# Substitutions in a nanobody against a DUF4280 domain-containing protein

An aspartate in a loop marks the site on the target, a DUF4280 domain-containing protein from Myroides odoratus. The starting nanobody surrounds it with a serine, a tyrosine, a leucine and an arginine, while CDR3 pairs with the backbone of a strand near the target's N-terminus.

Target sequence: MKKQTSIPSPSVSEFIVCSGAQCTCTGNPSLFPELRISTHKKYYANAVDKLIATIEDTQFVEGPSPFKTCKHKKGYDKSCLYQPLGFWKVEANADFPSIGERDILTETGTLECVMGGTISIHHHGQVITV

Starting nanobody sequence: QVQLQESGGGLVQAGGSLRLSCAASGSIDSILSMGWYRQAPGKEREQVAGINSRGRTRYADSVKGRFTISRDNDTVYLQMNSLKPEDTAVYYCAALALTFSIYLSLERYWGQGTQVTVSS

In silico complex, binder last:
Amino acid sequence: MKKQTSIPSPSVSEFIVCSGAQCTCTGNPSLFPELRISTHKKYYANAVDKLIATIEDTQFVEGPSPFKTCKHKKGYDKSCLYQPLGFWKVEANADFPSIGERDILTETGTLECVMGGTISIHHHGQVITV
Amino acid sequence: QVQLQESGGGLVQAGGSLRLSCAASGSIDSILSMGWYRQAPGKEREQVAGINSRGRTRYADSVKGRFTISRDNDTVYLQMNSLKPEDTAVYYCAALALTFSIYLSLERYWGQGTQVTVSS
């Protein structure tokens, strides 16, 4: 049966990812490196010093091997060789929500690594403000 | 809260044109993008076209070259040319907006839909 209403409820609410966000990778799911926000310096979440992440923010504070090891690598060298396949994909991406010139990263984000790992958001990074 | 009001649907012969309009009201300063989706009977709702606050546009492959999305202030338009029977669907305006509570989030709002029927 087709599900359609004349006034559908607001769709899925997706929390914005920001500075302090932690990610996980299927190649080493025990580590949660911090996403680096470097694509802009202008747009903040609802707390000071929390830059909003964009889908083009694909680097990590820990540097080029953020997950240390990768179970998806073949051979004896299991060191993380993180190289993203493009930008983050988010469920809201079909509507491409932008801040300035770039699309916003939300907690539904997934990112593929050339080594076969799938990276996702472990914690969106926002803090409660009172 | 964002409210969306569509207009402009109807019955048209194949090869014809229609122009849909969607007026946004309420917390419109929080809107980051607007667009159009459609849903034909027995099919999933699919994005047709979108436009963000900087005027950047995106189209489904099935409508490229035939449909044009544009924005004038709080109103978004979809110009539909060279219509085909396969374009028959309910067309929904959508807006993606920032919502402020304990955490900042994106929420999608929908209009009530407008029927477009393309006859052979």

All structures and effects on binding are computed rather than measured. Residues are numbered sequentially along each chain, without an antibody numbering scheme. Every substitution is made in the binder, on the best design so far, called the baseline.

Design 1. In a word, the predicted effect of Y103->F is neutral. Either ring at this CDR3 position lies against target F15, H124, Q126, V127 and I128, which suggests that the hydroxyl adds little. The binder keeps Y103.

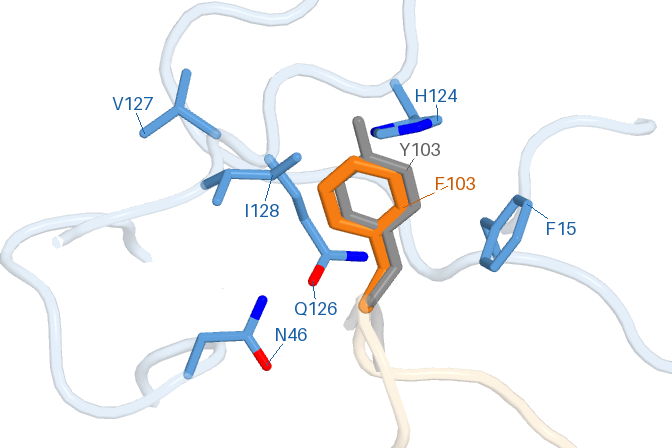
Y103->F, with the old side chain in gray, the new one in orange and target residues, including F15, H124, Q126 and I128, in blue. Only one of the repeated predictions is pictured each time, with dashes for its possible hydrogen bonds; only those that persist from model to model count as bonds in the text.

Design 2. R56->L + L104->M is equivalent to the baseline in predicted binding. In CDR2, leucine gives up the salt bridge to target D103 and only grazes target F96. In CDR3, methionine preserves the contacts with target I16, A45 and Q126 and also reaches I52. Packing on target G100 and N46 is lost elsewhere. Gains and losses may cancel, and neither substitution is kept.

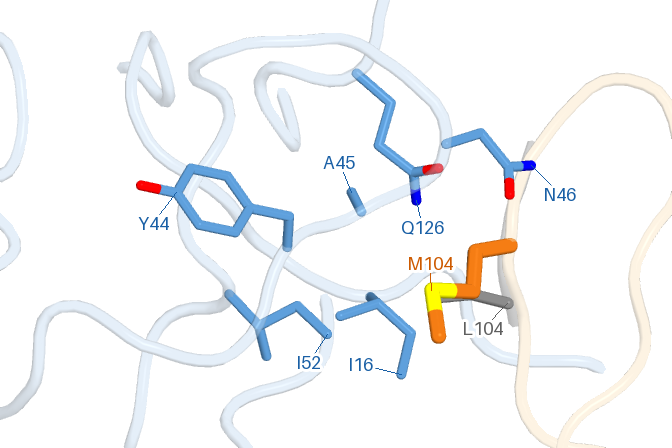
L104->M beside target I16, A45, I52 and Q126.

Design 3. The I102->R variant is expected to bind about as strongly as the baseline. Both side chains rest on target I128, so arginine's aliphatic stem may stand in for isoleucine at this CDR3 position. The baseline is unchanged.

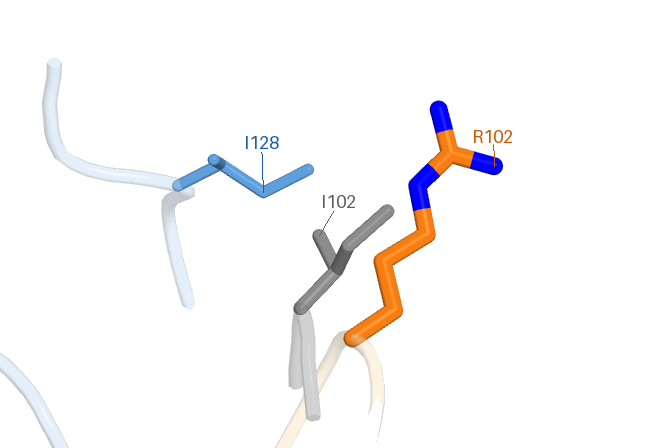
I102->R beside target I128.

Design 4. Introducing L104->T increases the predicted affinity. The backbone hydrogen bonds to target I16 and Q126 persist, as does packing on I16. The smaller, polar threonine leaves target A45 and forms a hydrogen bond to the backbone of target N46, a residue that binder S101 now also engages. These polar contacts plausibly outweigh the packing that binder L98 and L106 lose on target I16. This design becomes the baseline.

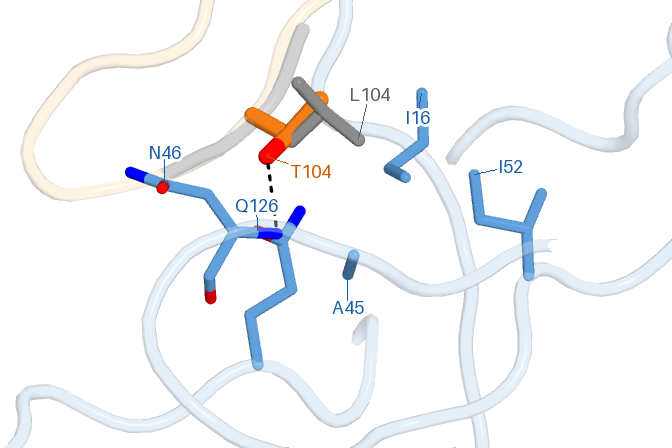
L104->T among target I16, A45, N46 and Q126.

Design 5. S53->F is best summed up as neutral for predicted binding. The CDR2 serine only brushes target S98, and phenylalanine finds no stable partner, so the ring probably buries little target surface. Binder L98 gains contact with target I104, but the substitution is not retained.

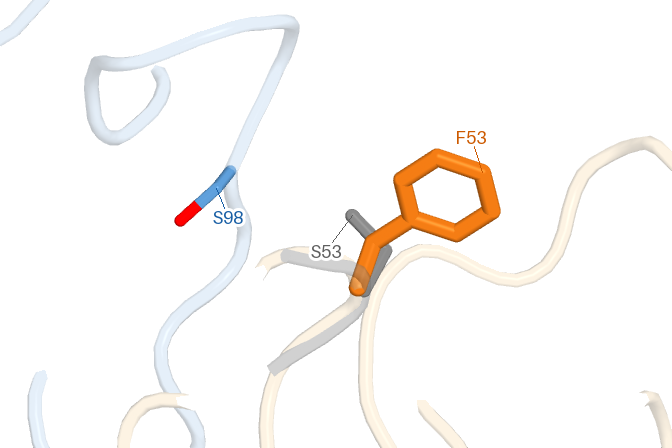
S53->F with target S98.

Design 6. Against the baseline, R54->Y + T104->E is computed to be equivalent. In CDR2, tyrosine still lies on target G100 and E101 but lacks arginine's hydrogen bond and salt bridge to them. Glutamate reproduces threonine's contacts, including the bond to the target N46 backbone, which may be why it is tolerated. The binder keeps R54 and T104.

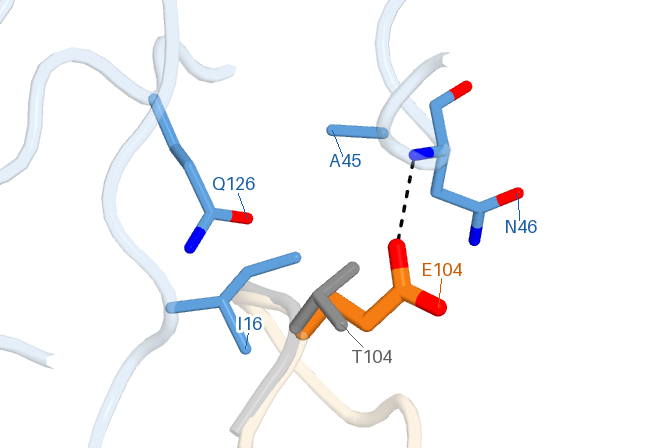
T104->E among target I16, A45, N46 and Q126.

Design 7. The R58->S + L98->F variant is predicted to bind less strongly than the baseline. Serine in CDR2 still meets target F96, while phenylalanine in CDR3 turns glancing contacts into packing on target I16, I52 and I104. However, binder N52, S101 and R108 lose contacts with target F96, N46 and V12, respectively. The bulky ring may displace its neighbours, or serine may cover target F96 less well. The two effects cannot be separated, and both substitutions are dropped.

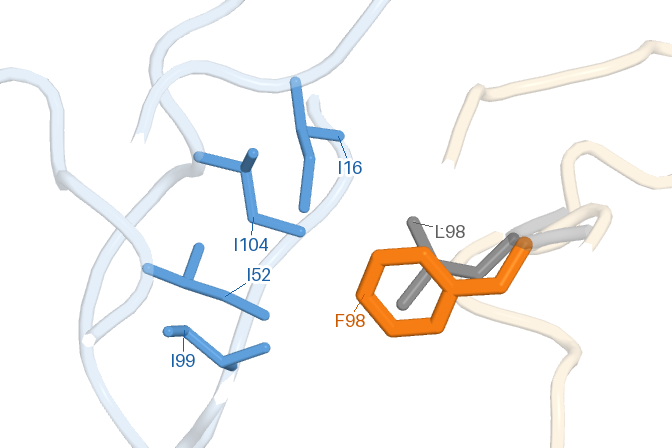
L98->F among target I16, I52, I99 and I104.

Design 8. Introducing L96->V leaves the modelled affinity essentially unchanged. Like leucine, the shorter valine at this CDR3 position sits against target D95 and P97, apparently supplying enough hydrophobic surface. Binder Q47 loses a hydrogen bond to target D95, while binder R45 gains contact with target P8. Leucine stays.

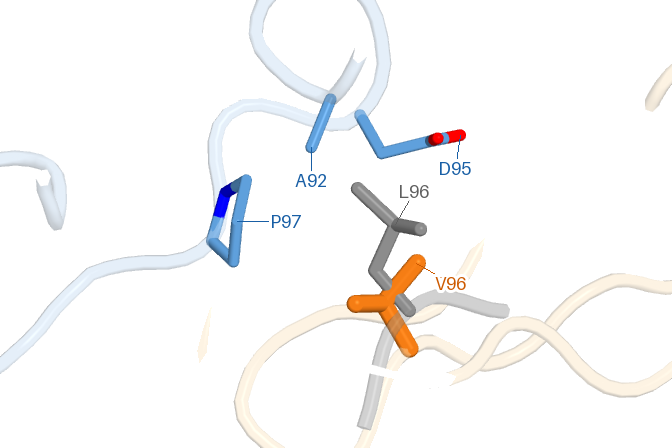
L96->V with target A92, D95 and P97.

Design 9. The prediction for I102->L is, in short, neutral. Leucine makes only marginal contact with target I128, and two hydrogen bonds to target S11 disappear elsewhere. Close packing at binder position 102 therefore seems dispensable. The baseline stands.

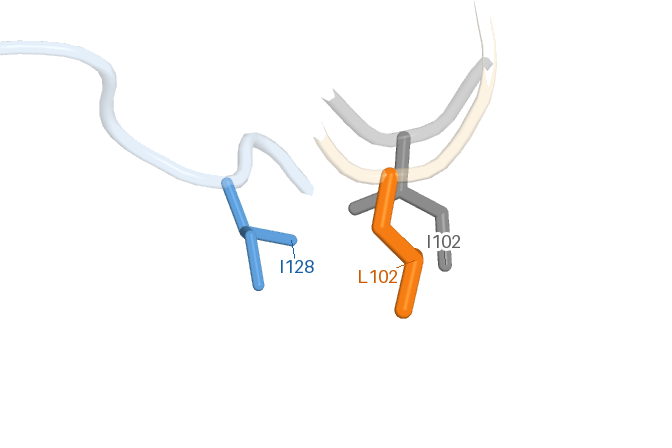
I102->L beside target I128.

Design 10. L96->Y + E107->S matches the baseline in predicted binding. Tyrosine keeps target P97 and exchanges packing on D95 for A92. Further along CDR3, serine hydrogen-bonds to target S13, where glutamate had packed, and touches target P10. These additions may offset the lost salt bridge between binder R108 and target D95. Neither substitution is carried forward.

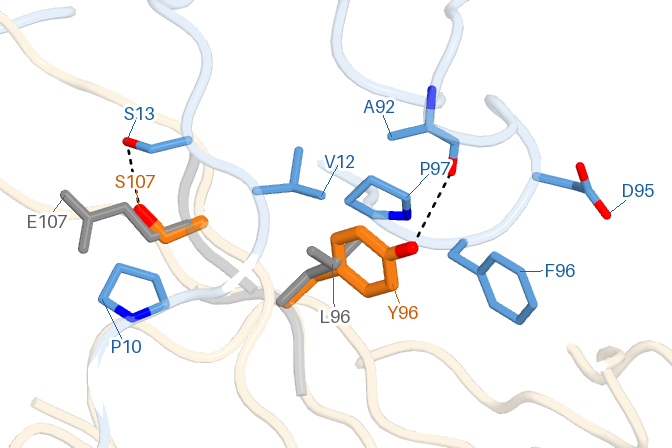
L96->Y + E107->S with target P10, S13, A92, D95 and P97.

Design 11. With L96->Y alone, the binder is expected to hold the target about as strongly as the baseline does. The ring retains leucine's contacts with target D95 and P97, adds A92 and hydrogen-bonds to D95. Binder R108 again loses its salt bridge, suggesting that one partner of the aspartate simply replaces another. The binder keeps L96.

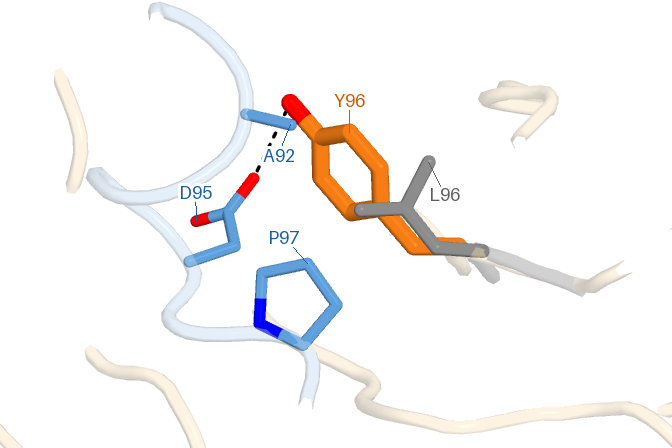
L96->Y with target A92, D95 and P97.

Design 12. Introducing R56->E raises the predicted affinity. The residue's own contacts do not explain this, since glutamate forfeits the salt bridge to target D103 and most of the contact with target F96. The benefit may come from a shift in the rest of CDR2. Binder S53 gains a backbone hydrogen bond to target S98, while binder R54 settles against that serine and trades its salt bridge with target E101 for a bond to that residue's backbone. This design becomes the baseline.

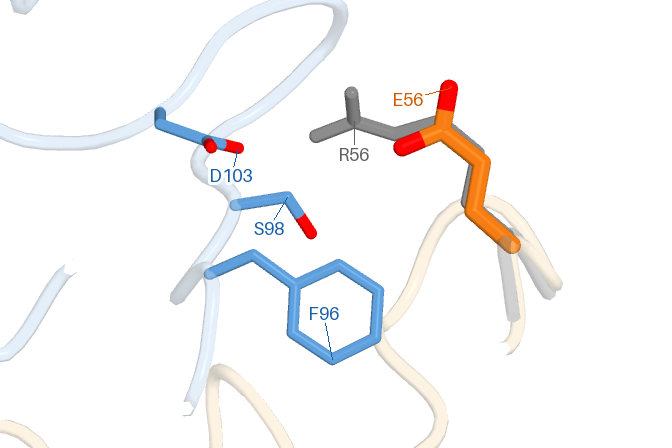
R56->E with target F96, S98 and D103.

Design 13. In a word, predicted binding with S105->D is worse. Aspartate at this CDR3 position keeps serine's contact with target F15 and adds packing and a hydrogen bond at target S13, so the contacts alone do not account for the decline. One possible cost is a partly buried negative charge near target E14. The substitution is discarded.

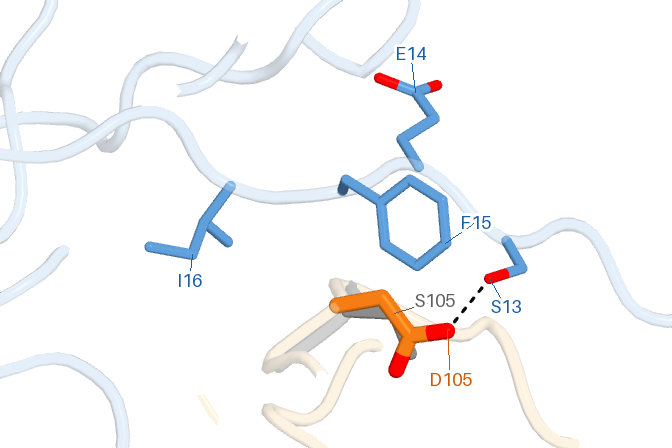
S105->D along target S13, E14, F15 and I16.

Design 14. Relative to the baseline, T104->N + S105->L is computed to bind far more weakly. Asparagine retains the backbone bonds, hydrogen-bonds to target N46 and also presses on target A45. Leucine, like serine, lies on target F15. Some CDR2 packing on target S98 and R102 is lost, but the contacts do not explain so large a drop, and neither substitution is tested alone. Both are dropped.

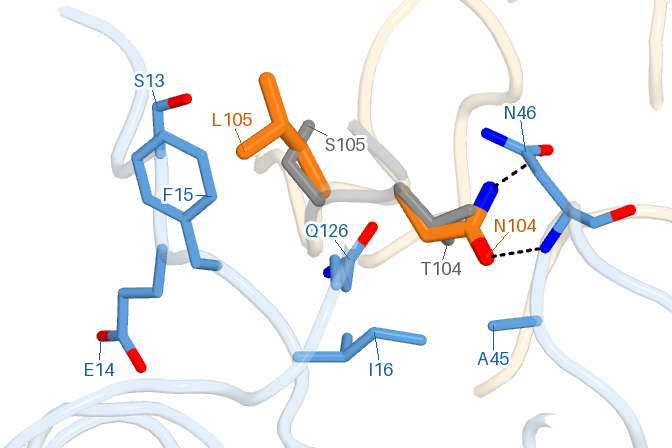
T104->N + S105->L with target F15, I16, A45, N46 and Q126.

Design 15. The S105->K + R108->Q variant is predicted to bind more strongly than the baseline. Where serine met only target F15, lysine extends along S13, E14 and F15 and hydrogen-bonds to S13. Its positive charge may suit the acidic target E14. Glutamine, also in CDR3, replaces the salt bridge to target D95 with hydrogen bonds to D95 and S11, and pairs its backbone with target V12. The pair appears to extend the grip on the target strand, although neither substitution can be credited alone. Both enter the baseline.

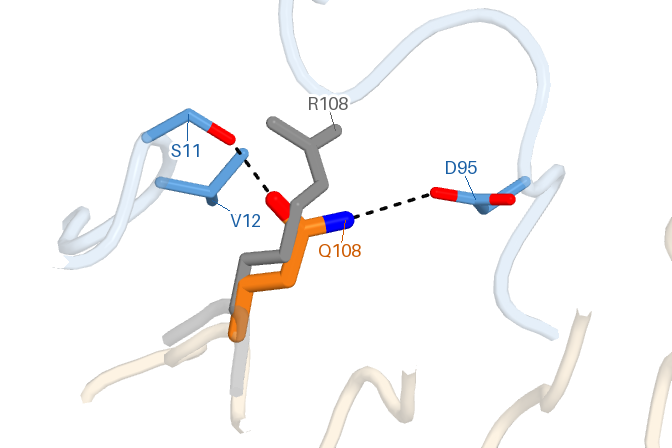
R108->Q with target S11, V12 and D95.

Design 16. Introducing I51->L + E107->S decreases the predicted affinity. Either residue at CDR2 position 51 scarcely reaches target F96. Serine loses glutamate's packing and hydrogen bond at target S13, and binder K105 loses its bond there too. A looser hold on the strand is a plausible cause, though the same serine is tolerated in the different setting of design 10. Neither substitution is kept.

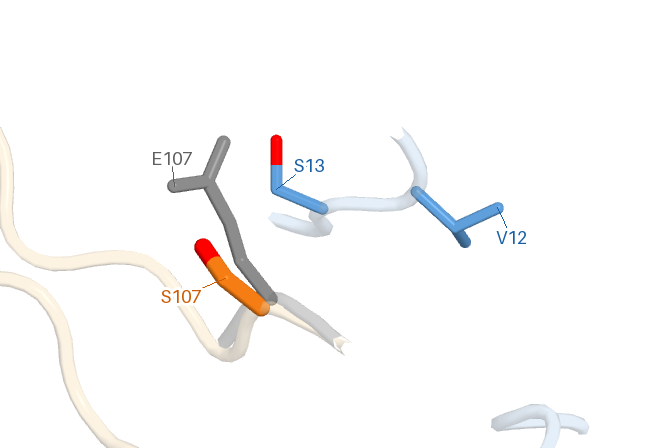
E107->S beside target V12 and S13.

Design 17. The computed result for L96->F + T104->N is, in short, far worse. Phenylalanine adds target A94 to leucine's contacts, and asparagine adds packing on target A45 and N46. Meanwhile binder Q47, N52 and S53 lose hydrogen bonds to the target backbone at A94, F96 and S98, so the added bulk may unseat the binder. Asparagine is shared with design 14, which makes it a suspect without isolating it. The baseline stands.

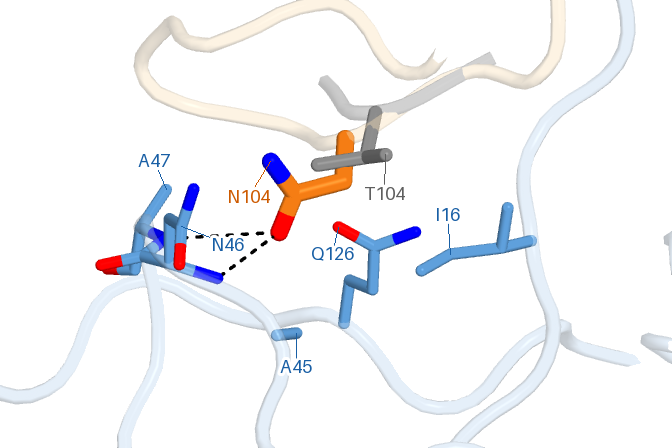
T104->N among target I16, A45, N46 and Q126.

Design 18. Y103->F is equivalent to the current baseline in predicted binding. Phenylalanine keeps the contacts with target F15, H124, Q126 and I128 and adds V127, while binder T104 loses its bond to the target N46 backbone. Again the ring seems to matter more than the hydroxyl. Tyrosine stays.

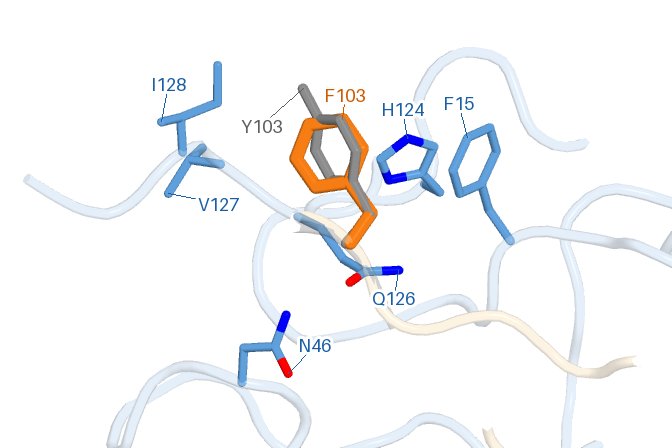
Y103->F among target F15, H124, Q126, V127 and I128.

The best design overall is design 15, which carries R56->E + L104->T + S105->K + R108->Q relative to the start. It is predicted to bind far better than the starting nanobody, and its interface is modelled with moderate confidence.

Final nanobody sequence: QVQLQESGGGLVQAGGSLRLSCAASGSIDSILSMGWYRQAPGKEREQVAGINSRGETRYADSVKGRFTISRDNDTVYLQMNSLKPEDTAVYYCAALALTFSIYTKLEQYWGQGTQVTVSS

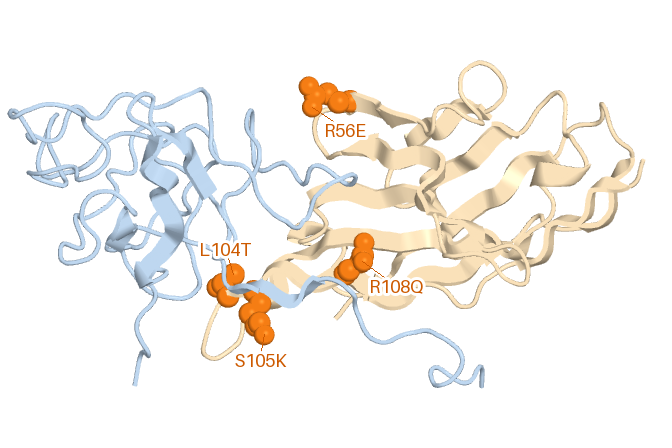
The final complex, with the target in pale blue, the binder in pale orange and the side chains that differ from the start as orange spheres.

The predictions favor a binder whose CDR3 residues 104, 106 and 108 pair with the backbone of target I16, E14 and V12. Binder position 104 does well with threonine, and the variants there suggest a polar side chain that bonds to target N46 without pressing on A45. Lysine at binder position 105 and glutamine at 108 are favored together, with E107 retained against target S13. At binder position 103, either tyrosine or phenylalanine covers the patch around target F15 and I128.

The target loop from D95 to S98 is the other anchor. It is held by binder L32, S33, Y37, Q47 and CDR2, with leucine, valine or tyrosine acceptable at position 96. Glutamate is favored over arginine at binder position 56, despite lying near the like charge of target D103.

The predictions disfavor aspartate at binder position 105 and, most strongly, both combinations containing asparagine at 104. They also disfavor R58->S + L98->F and I51->L + E107->S. Extra hydrophobic bulk brings no predicted gain in any of these designs, even where it adds contacts.